Client: A tyrosine stands out on the N-terminal strand of my target, a bacterial replication control protein.

Target sequence: MSVNTYVYPYPINVFIIGVLGMTVEQFCEIHDYRQSTVASWVTRNRSVATLPCDFLYCLSLSSGQSMGSVYDELLALEDKFLKGLNPKKKKENID

Starting nanobody: QGQLVESGGGLVQPGGSLRLSCADAGSTFSESVLGWYRQAPGKERELVARITVNGYAYYADFVKGRFTISRDNAKSTLYLQMNSLKPEDTAMYYCAKNLLRDDGYLDTYWGQGTRVTVSA

Predicted structure:
């Protein structure tokens, strides 16, 4: 049996839900991180380059990845996210 | 998408060991977060252990040190090694697979469960 739930594709959501397998709420609880702060980043589409290092460290601890690996993965997710915000044309006018 | 099939449950004495397996016939095992859950009679289903896409394991407080979750992506199989079993570990054990698809939907799949009974 499967359950189907949409995930808003901001990099933090995709990483925590898709890679770590927990809700953002659970993640914040585990690391004693203020959820309202994280929610404001999502609402404002805060760039990955400006995320606090202590938050990246929390992701590193929960994933078993280095902070550098986490950052690179978040940047890749950000590229996908930003392209999804502007889906006008993705190729065609080139030859 | 395939079915998740648990096996390895049974009756065991306190202090004994069991190894649970969960086989996935689907093609998305390696891209999924996997977990073991249990449900005792009259209680709610609770997390036992979870293993991330990258192989990092989490355990509920009650099982640390006694159980080990692992995954074999080549065989599309999830395992739970259960040692030092106690009567309070008696429950139906379920595996779960969570896949975040490229289109943004999270799919959760459950197995049918395998029964573990720990009694003298």
């Amino acid at each position: 049996m499967s359950v189907n739930t949409y995930v808003y594709p901001y990099p933090i959501n995709v990483f925590i839900i898709g890679v770590l397998g927990m809700t953002v709420e659970q993640f914040c609880e585990i690391h004693d991180y203020r959820q309202s702060t994280v929610a404001s980043w999502v609402t404002r589409n805060r760039s990955v380059a400006t995320l606090p290092c202590d938050f990246l460290y929390c992701l590193s601890l929960s994933s078993g990845q280095s902070m550098g690996s986490v950052y690179d993965e978040l940047l890749a997710l950000e590229d996908k996210f930003l392209k999804g915000l502007n889906p006008k044309k993705k190729k065609e006018n080139i030859d | 998408q395939g079915q998740l099939v648990e096996s390895g449950g049974g009756l065991v004495q306190p202090g004994g060991s069991l190894r649970l397996s969960c086989a996935d016939a689907g093609s998305t095992f390696s891209e999924s977060v996997l977990g073991w859950y249990r449900q005792a009679p009259g209680k709610e289903r609770e997390l036992v252990a979870r293993i991330t896409v990258n192989g990092y394991a989490y355990y509920a407080d009650f099982v640390k040190g006694r159980f080990t979750i692992s995954r074999d992506n080549a065989k599309s199989t999830l395992y739970l090694q259960m040692n030092s079993l106690k009567p309070e570990d008696t429950a139906m054990y379920y595996c779960a697979k969570n896949l975040l698809r490229d289109d943004g939907y999270l799919d959760t799949y459950w197995g049918q469960g395998t029964r573990v009974t720990v009694s003298a």

Consultant: Every structure and binding outcome here is computed, not measured. Numbering is sequential along each chain, and residues are the binder's unless I call them the target's. CDR3 lies along that strand, with binder Tyr105 against target Tyr6, while CDR1 and CDR2 meet the region around target Leu20 and Ser63. Each step is compared with the baseline, the best design so far.

Client: Any binding penalty from Arg50→Lys?

Consultant: None predicted, and no bonus either, so arginine stays. At this CDR2 position, both long, positive side chains rest on target Gly21 and hydrogen-bond to its backbone.

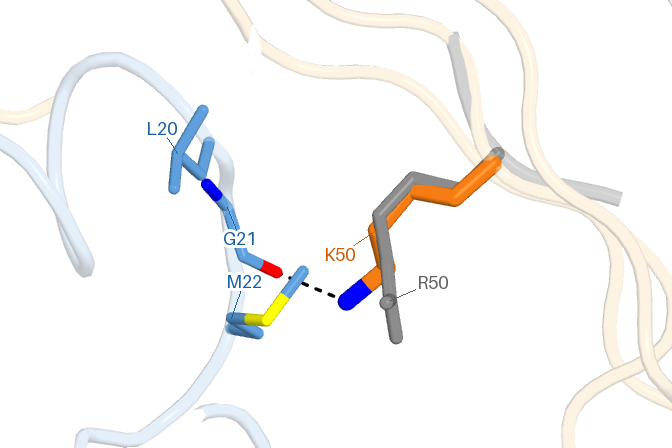
Arg50→Lys, old side chain gray and new orange, with target Leu20, Gly21 and Met22 in blue. Only one of the repeated predictions is pictured each time, with dashes for its possible hydrogen bonds; some don't hold up in repeat predictions, and the text doesn't count them.

Client: Does Val33→Ala with Thr52→Glu lose or gain affinity?

Consultant: Predicted affinity drops sharply. In the baseline, CDR1's Val33 covers target Val19, Leu20 and Gly21, and CDR2's Thr52 touches target Leu20. The variant cannot be placed reliably, but less nonpolar bulk or a charge beside this greasy patch could hurt.

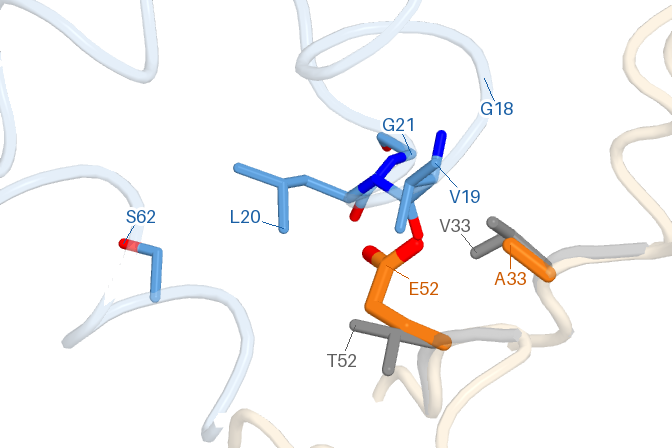
Val33→Ala and Thr52→Glu laid onto the earlier pose, near target Val19, Leu20 and Gly21.

Client: After Val33→Leu, does binding go down?

Consultant: Yes, far down in the prediction, with no trustworthy pose. Leucine is also hydrophobic, so its extra length may be the trouble against target Val19 to Gly21.

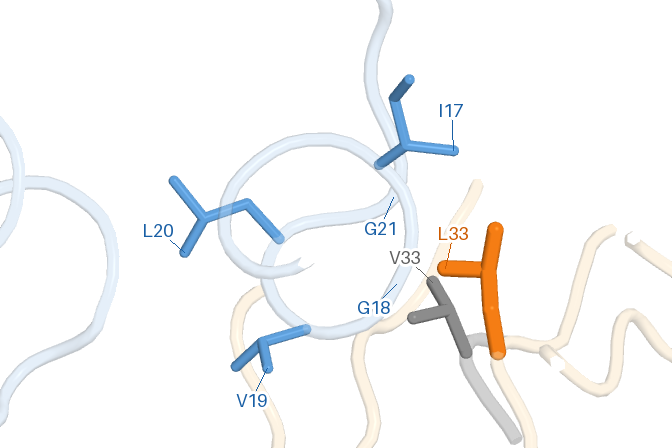
Val33→Leu beside target Ile17 through Gly21.

Client: I'm thinking about Leu106→Ile. Worth it?

Consultant: Probably not; binding is predicted to fall. Leu106 in CDR3 pairs its backbone with target Thr5 and leans on target Ile17. Isoleucine's contacts are uncertain, but with size unchanged, shape seems to matter.

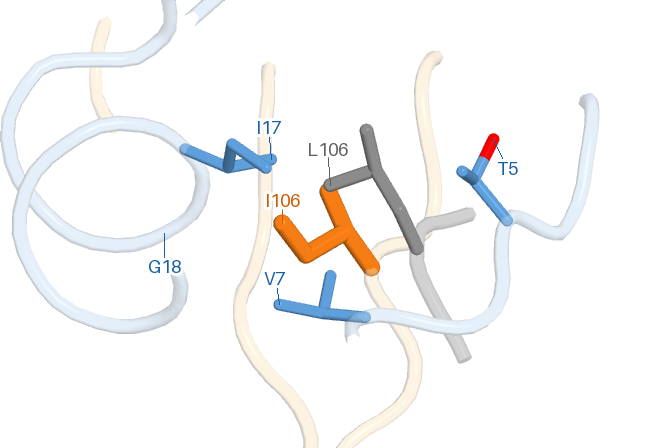
Leu106→Ile with target Thr5, Val7 and Ile17.

Client: How does Tyr56→Gly with Tyr105→Phe look?

Consultant: Poor; modelled binding deteriorates. CDR2 loses the ring that lies on target Ser63 and Gly64, and position 105, along target Asn4 to Tyr6, loses its hydroxyl. The new pose is unresolved, and either substitution could be responsible.

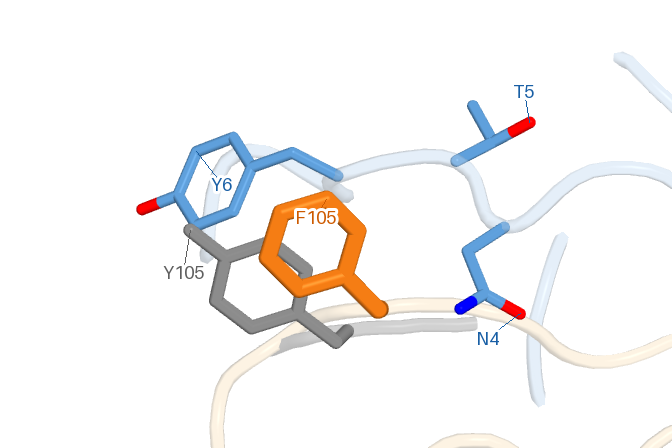
Tyr105→Phe with target Asn4, Thr5 and Tyr6.

Client: Any penalty from Thr52→Met with Tyr58→Phe?

Consultant: Yes, a large predicted one. Methionine may crowd target Leu20 where the shorter threonine fits, while CDR2's Tyr58 has no consistent target contact in this baseline. Without a dependable pose, that remains a guess.

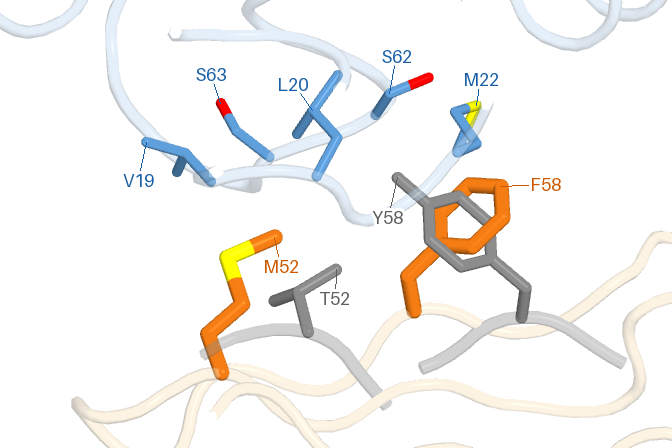
Thr52→Met and Tyr58→Phe near target Leu20, Met22 and Ser62.

Client: Does Leu100→Tyr with Arg101→Ser lose or gain affinity?

Consultant: It is expected to lose a great deal. In CDR3, Leu100 nestles against target Val7, Val14 and Gly18, whereas Arg101 only grazes target Asn4. Tyrosine may overfill that nonpolar spot, though the variant's placement is unclear and serine could contribute.

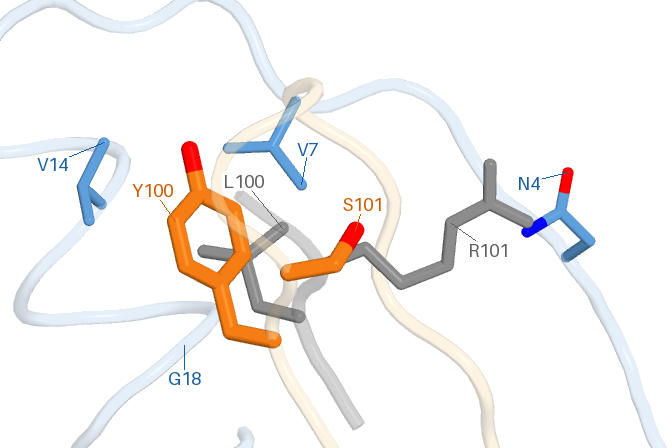
Leu100→Tyr and Arg101→Ser with target Asn4, Val7, Val14 and Gly18.

Client: After Val33→Ala with Tyr56→Gly, does binding go down?

Consultant: Yes, predicted binding falls. No reliable pose emerges, but both side chains shrink, plausibly giving up packing around target Val19 and Ser63.

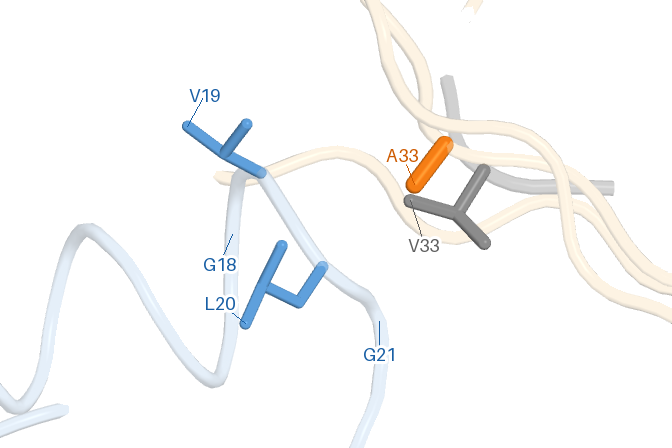
Val33→Ala beside target Gly18 through Gly21.

Client: Is Gly104→Phe with Tyr105→Trp worth it?

Consultant: Probably, yes. A gain is predicted, and both enter the baseline. Position 104 in CDR3 keeps its backbone hydrogen bond to target Val7, and its new ring reaches target Pro9, Val14 and Lys80. Trp105 covers target Asn4 to Tyr6, as tyrosine does.

Elsewhere, Arg50 gains a hydrogen bond to target Leu20's backbone, Thr52 leaves that residue, and Asn54 loses its bond to target Gln65. Burying more nonpolar surface under Phe104 is a plausible explanation, but neither substitution is tested alone.

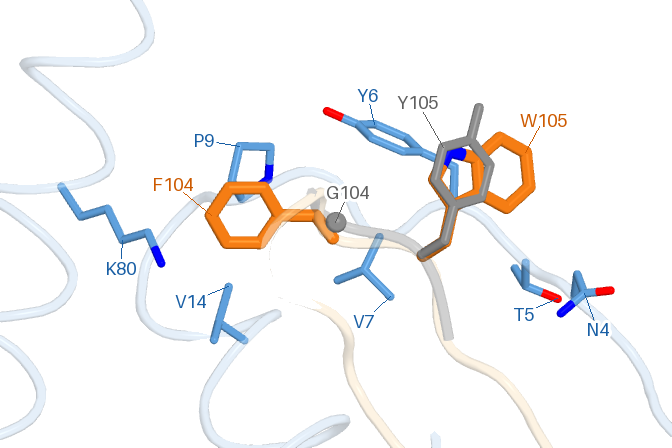
Gly104→Phe and Tyr105→Trp with target Tyr6, Pro9, Val14 and Lys80.

Client: How does Asp103→Ile with Phe104→Ile look?

Consultant: Very poor; computed binding deteriorates greatly, and the pose is uncertain. Asp103 merely brushes target Tyr6 but may support the loop's shape. At 104, a branched chain may not replace a flat ring against target Pro9 and Val14.

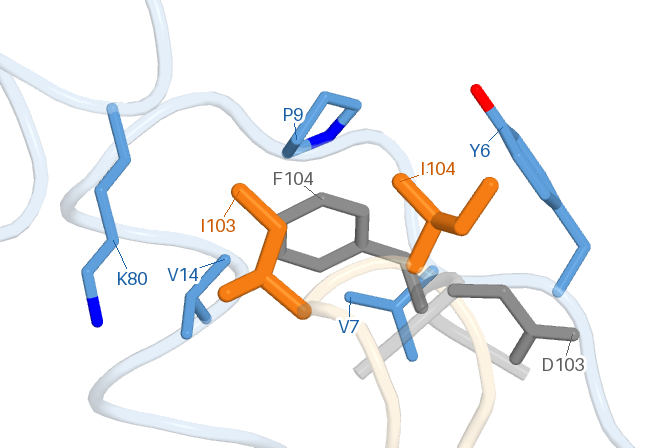
Asp103→Ile and Phe104→Ile with target Tyr6, Pro9 and Val14.

Client: Any penalty from Tyr56→Trp with Asp107→Thr?

Consultant: None predicted, nor any bonus, so neither is kept. Trp56 retains tyrosine's packing along target Ser62 to Gly64 and adds hydrogen bonds to the backbone of target Leu61 and Ser62. Thr107 in CDR3 bonds to target Asn4, like aspartate. Extra bonds need not help, perhaps because they replace bonds to water.

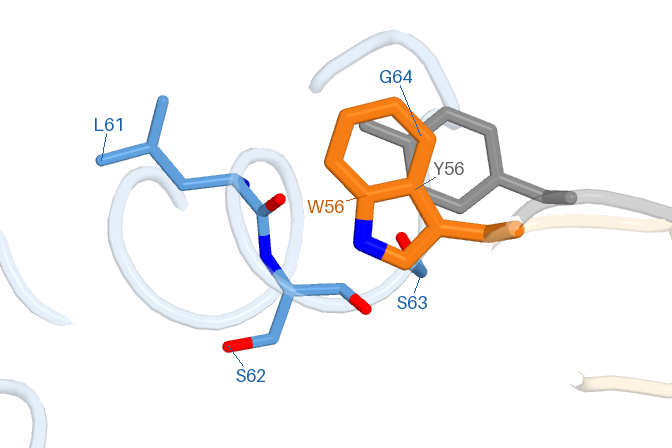
Tyr56→Trp beside target Leu61 through Gly64.

Client: Does Leu106→Tyr with Asp107→Thr lose or gain affinity?

Consultant: It loses predicted affinity. The hydrogen bonds to target Thr5 and Asn4 survive, while Tyr106 adds packing against target Ile17 and Thr107 against target Asn4, so contacts don't explain the loss. Thr107's presence in the previous, neutral pair casts some suspicion on the bulky tyrosine.

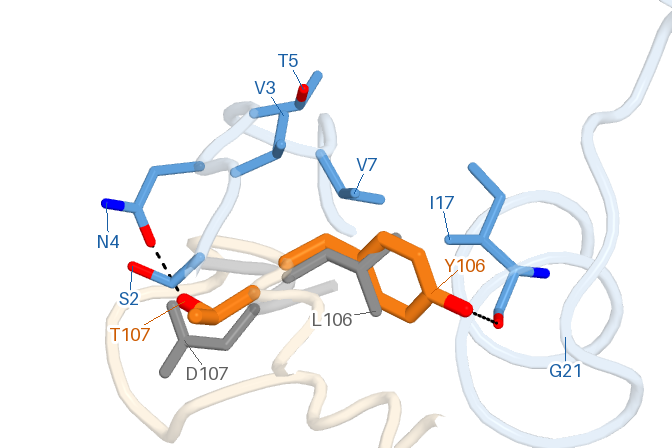
Leu106→Tyr and Asp107→Thr with target Asn4, Thr5 and Ile17.

Client: After Tyr56→Arg with Trp105→Arg, does binding go down?

Consultant: Yes, in the model it does. Arg56 bonds to target Leu61's backbone but gives up the packing along target Ser62 to Gly64, and Arg105 loses touch with target Thr5. Asn54 regains its bond to target Gln65 as Arg50 loses its bond to target Leu20. Flexible, charged chains may cover these surfaces less well than rings.

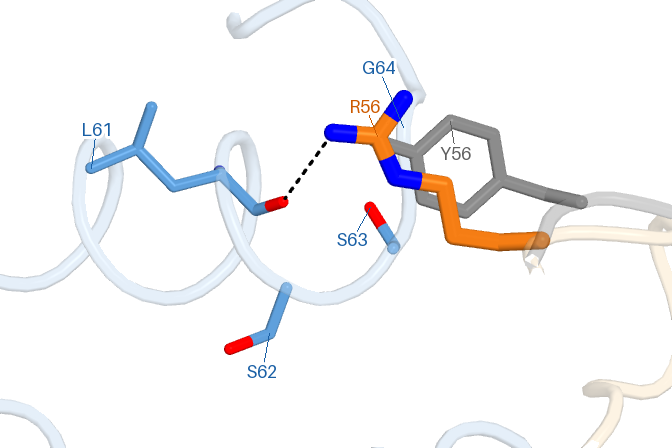
Tyr56→Arg beside target Leu61 through Gly64.

Client: Would Phe104→Tyr be worth it?

Consultant: Not for binding; no change is expected, and phenylalanine stays. Tyrosine keeps the same contacts and also touches target Tyr6, suggesting that the shared ring matters more than the hydroxyl.

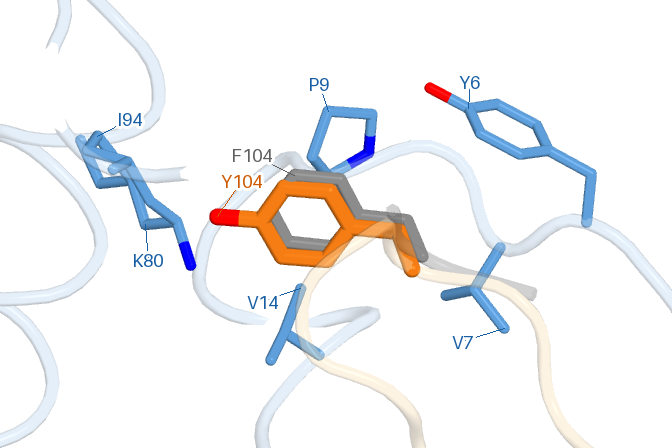
Phe104→Tyr with target Tyr6, Pro9, Val14 and Lys80.

Client: How does Tyr58→Trp look?

Consultant: Promising: predicted binding improves, and Trp58 joins the baseline. Tyr58 by now rests against target Ile30, and tryptophan does too, while Arg50 stops packing against target Gly21. No new partner explains the gain, but the broader ring may cover that hydrophobic side chain more fully.

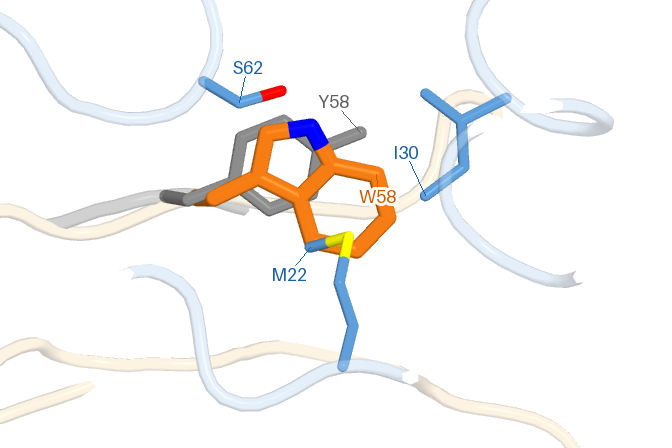
Tyr58→Trp with target Met22, Ile30 and Ser62.

Client: Any penalty from Tyr56→Lys?

Consultant: Yes, a penalty is predicted. Lysine still lies along target Ser62 to Gly64, so the partners are unchanged. I infer that a rigid, flat ring suits these small residues better than a mobile, charged chain.

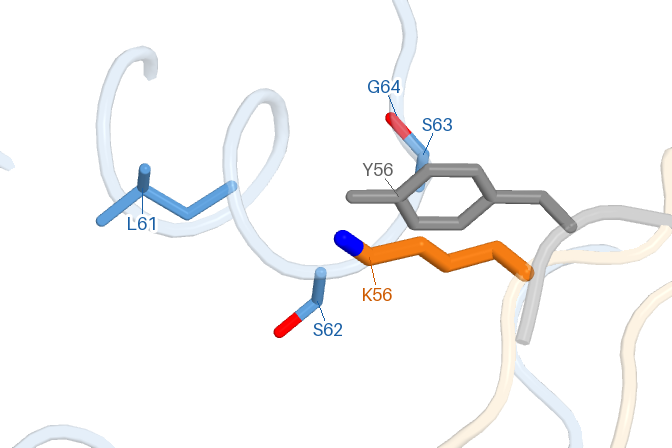
Tyr56→Lys beside target Leu61 through Gly64.

Client: Does Val33→Ser with Tyr56→Lys lose or gain affinity?

Consultant: It loses heavily in the prediction. Valine's packing against target Val19 and Gly21 fades to glancing contact, and Lys56 misses target Ser62. Arg50 shifts its hydrogen bonding from target Leu20 and Ser62 to target Gly21, and Thr52 returns to target Leu20. The loss exceeds that of Lys56 alone, suggesting that small, polar serine adds its own cost.

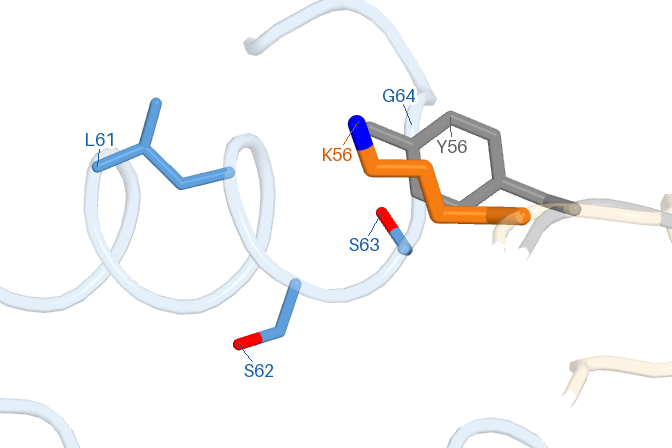
Tyr56→Lys with target Leu61, Ser62, Ser63 and Gly64.

Client: After Phe104→Gly with Trp105→Tyr, does binding go down?

Consultant: Yes, modelled binding falls steeply. Restoring the starting pair preserves the backbone bond to target Val7 and the contacts along target Asn4 to Tyr6, but uncovers target Pro9, Val14 and Lys80. That supports a role for the ring at 104, without isolating it.

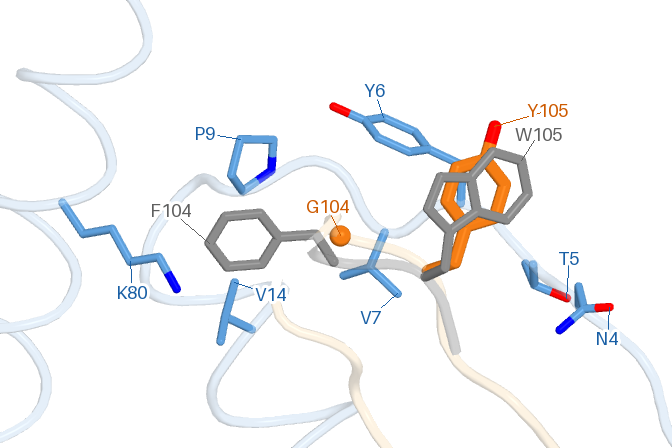
Phe104→Gly and Trp105→Tyr with target Tyr6, Pro9, Val14 and Lys80.

Client: I'm considering Asp107→Glu. Worth it?

Consultant: Not for binding; no change is expected, so aspartate stays. The longer glutamate loses the hydrogen bond to target Asn4 and only skims target Val3 and Asn4, so that bond appears dispensable.

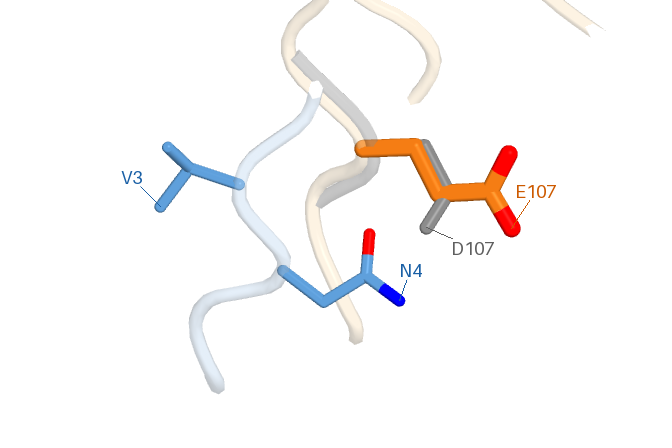
Asp107→Glu with target Val3 and Asn4.

Client: Which design comes out best?

Consultant: The one carrying Tyr58→Trp, Gly104→Phe and Tyr105→Trp. Its predicted binding is far better than the starting design's, with moderate confidence in the interface.

Final sequence: QGQLVESGGGLVQPGGSLRLSCADAGSTFSESVLGWYRQAPGKERELVARITVNGYAWYADFVKGRFTISRDNAKSTLYLQMNSLKPEDTAMYYCAKNLLRDDFWLDTYWGQGTRVTVSA

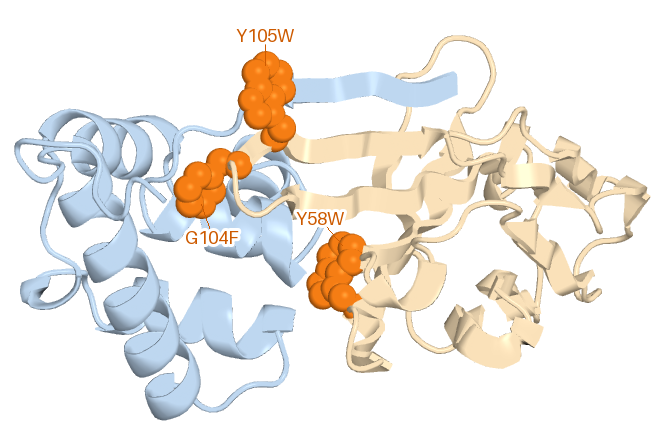
The final complex, target pale blue and binder pale orange, with side chains that differ from the start as orange spheres.

Client: What does this target want from a binder?

Consultant: The predictions favor a CDR3 that pairs with the target's N-terminal stretch, through backbone bonds from positions 104, 106, 108 and 110 to target Val7, Thr5, Val3 and Met1. Around it they favor aromatic rings: phenylalanine or tyrosine at 104 over target Pro9 and Val14, accompanied by Trp105; tryptophan at 58 against target Ile30; and tyrosine, or perhaps tryptophan, at 56 along target Ser62 to Gly64.

They also favor keeping the hydrophobic shapes of Val33, Leu106 and, less certainly, Leu100. Positions 50 and 107 tolerate conservative substitutions. Avoid resizing Val33, reshaping Leu106, or replacing the rings at 56 and 104 with small, branched or charged side chains, and be wary of long side chains at 52, remembering that several of these warnings rest on paired substitutions.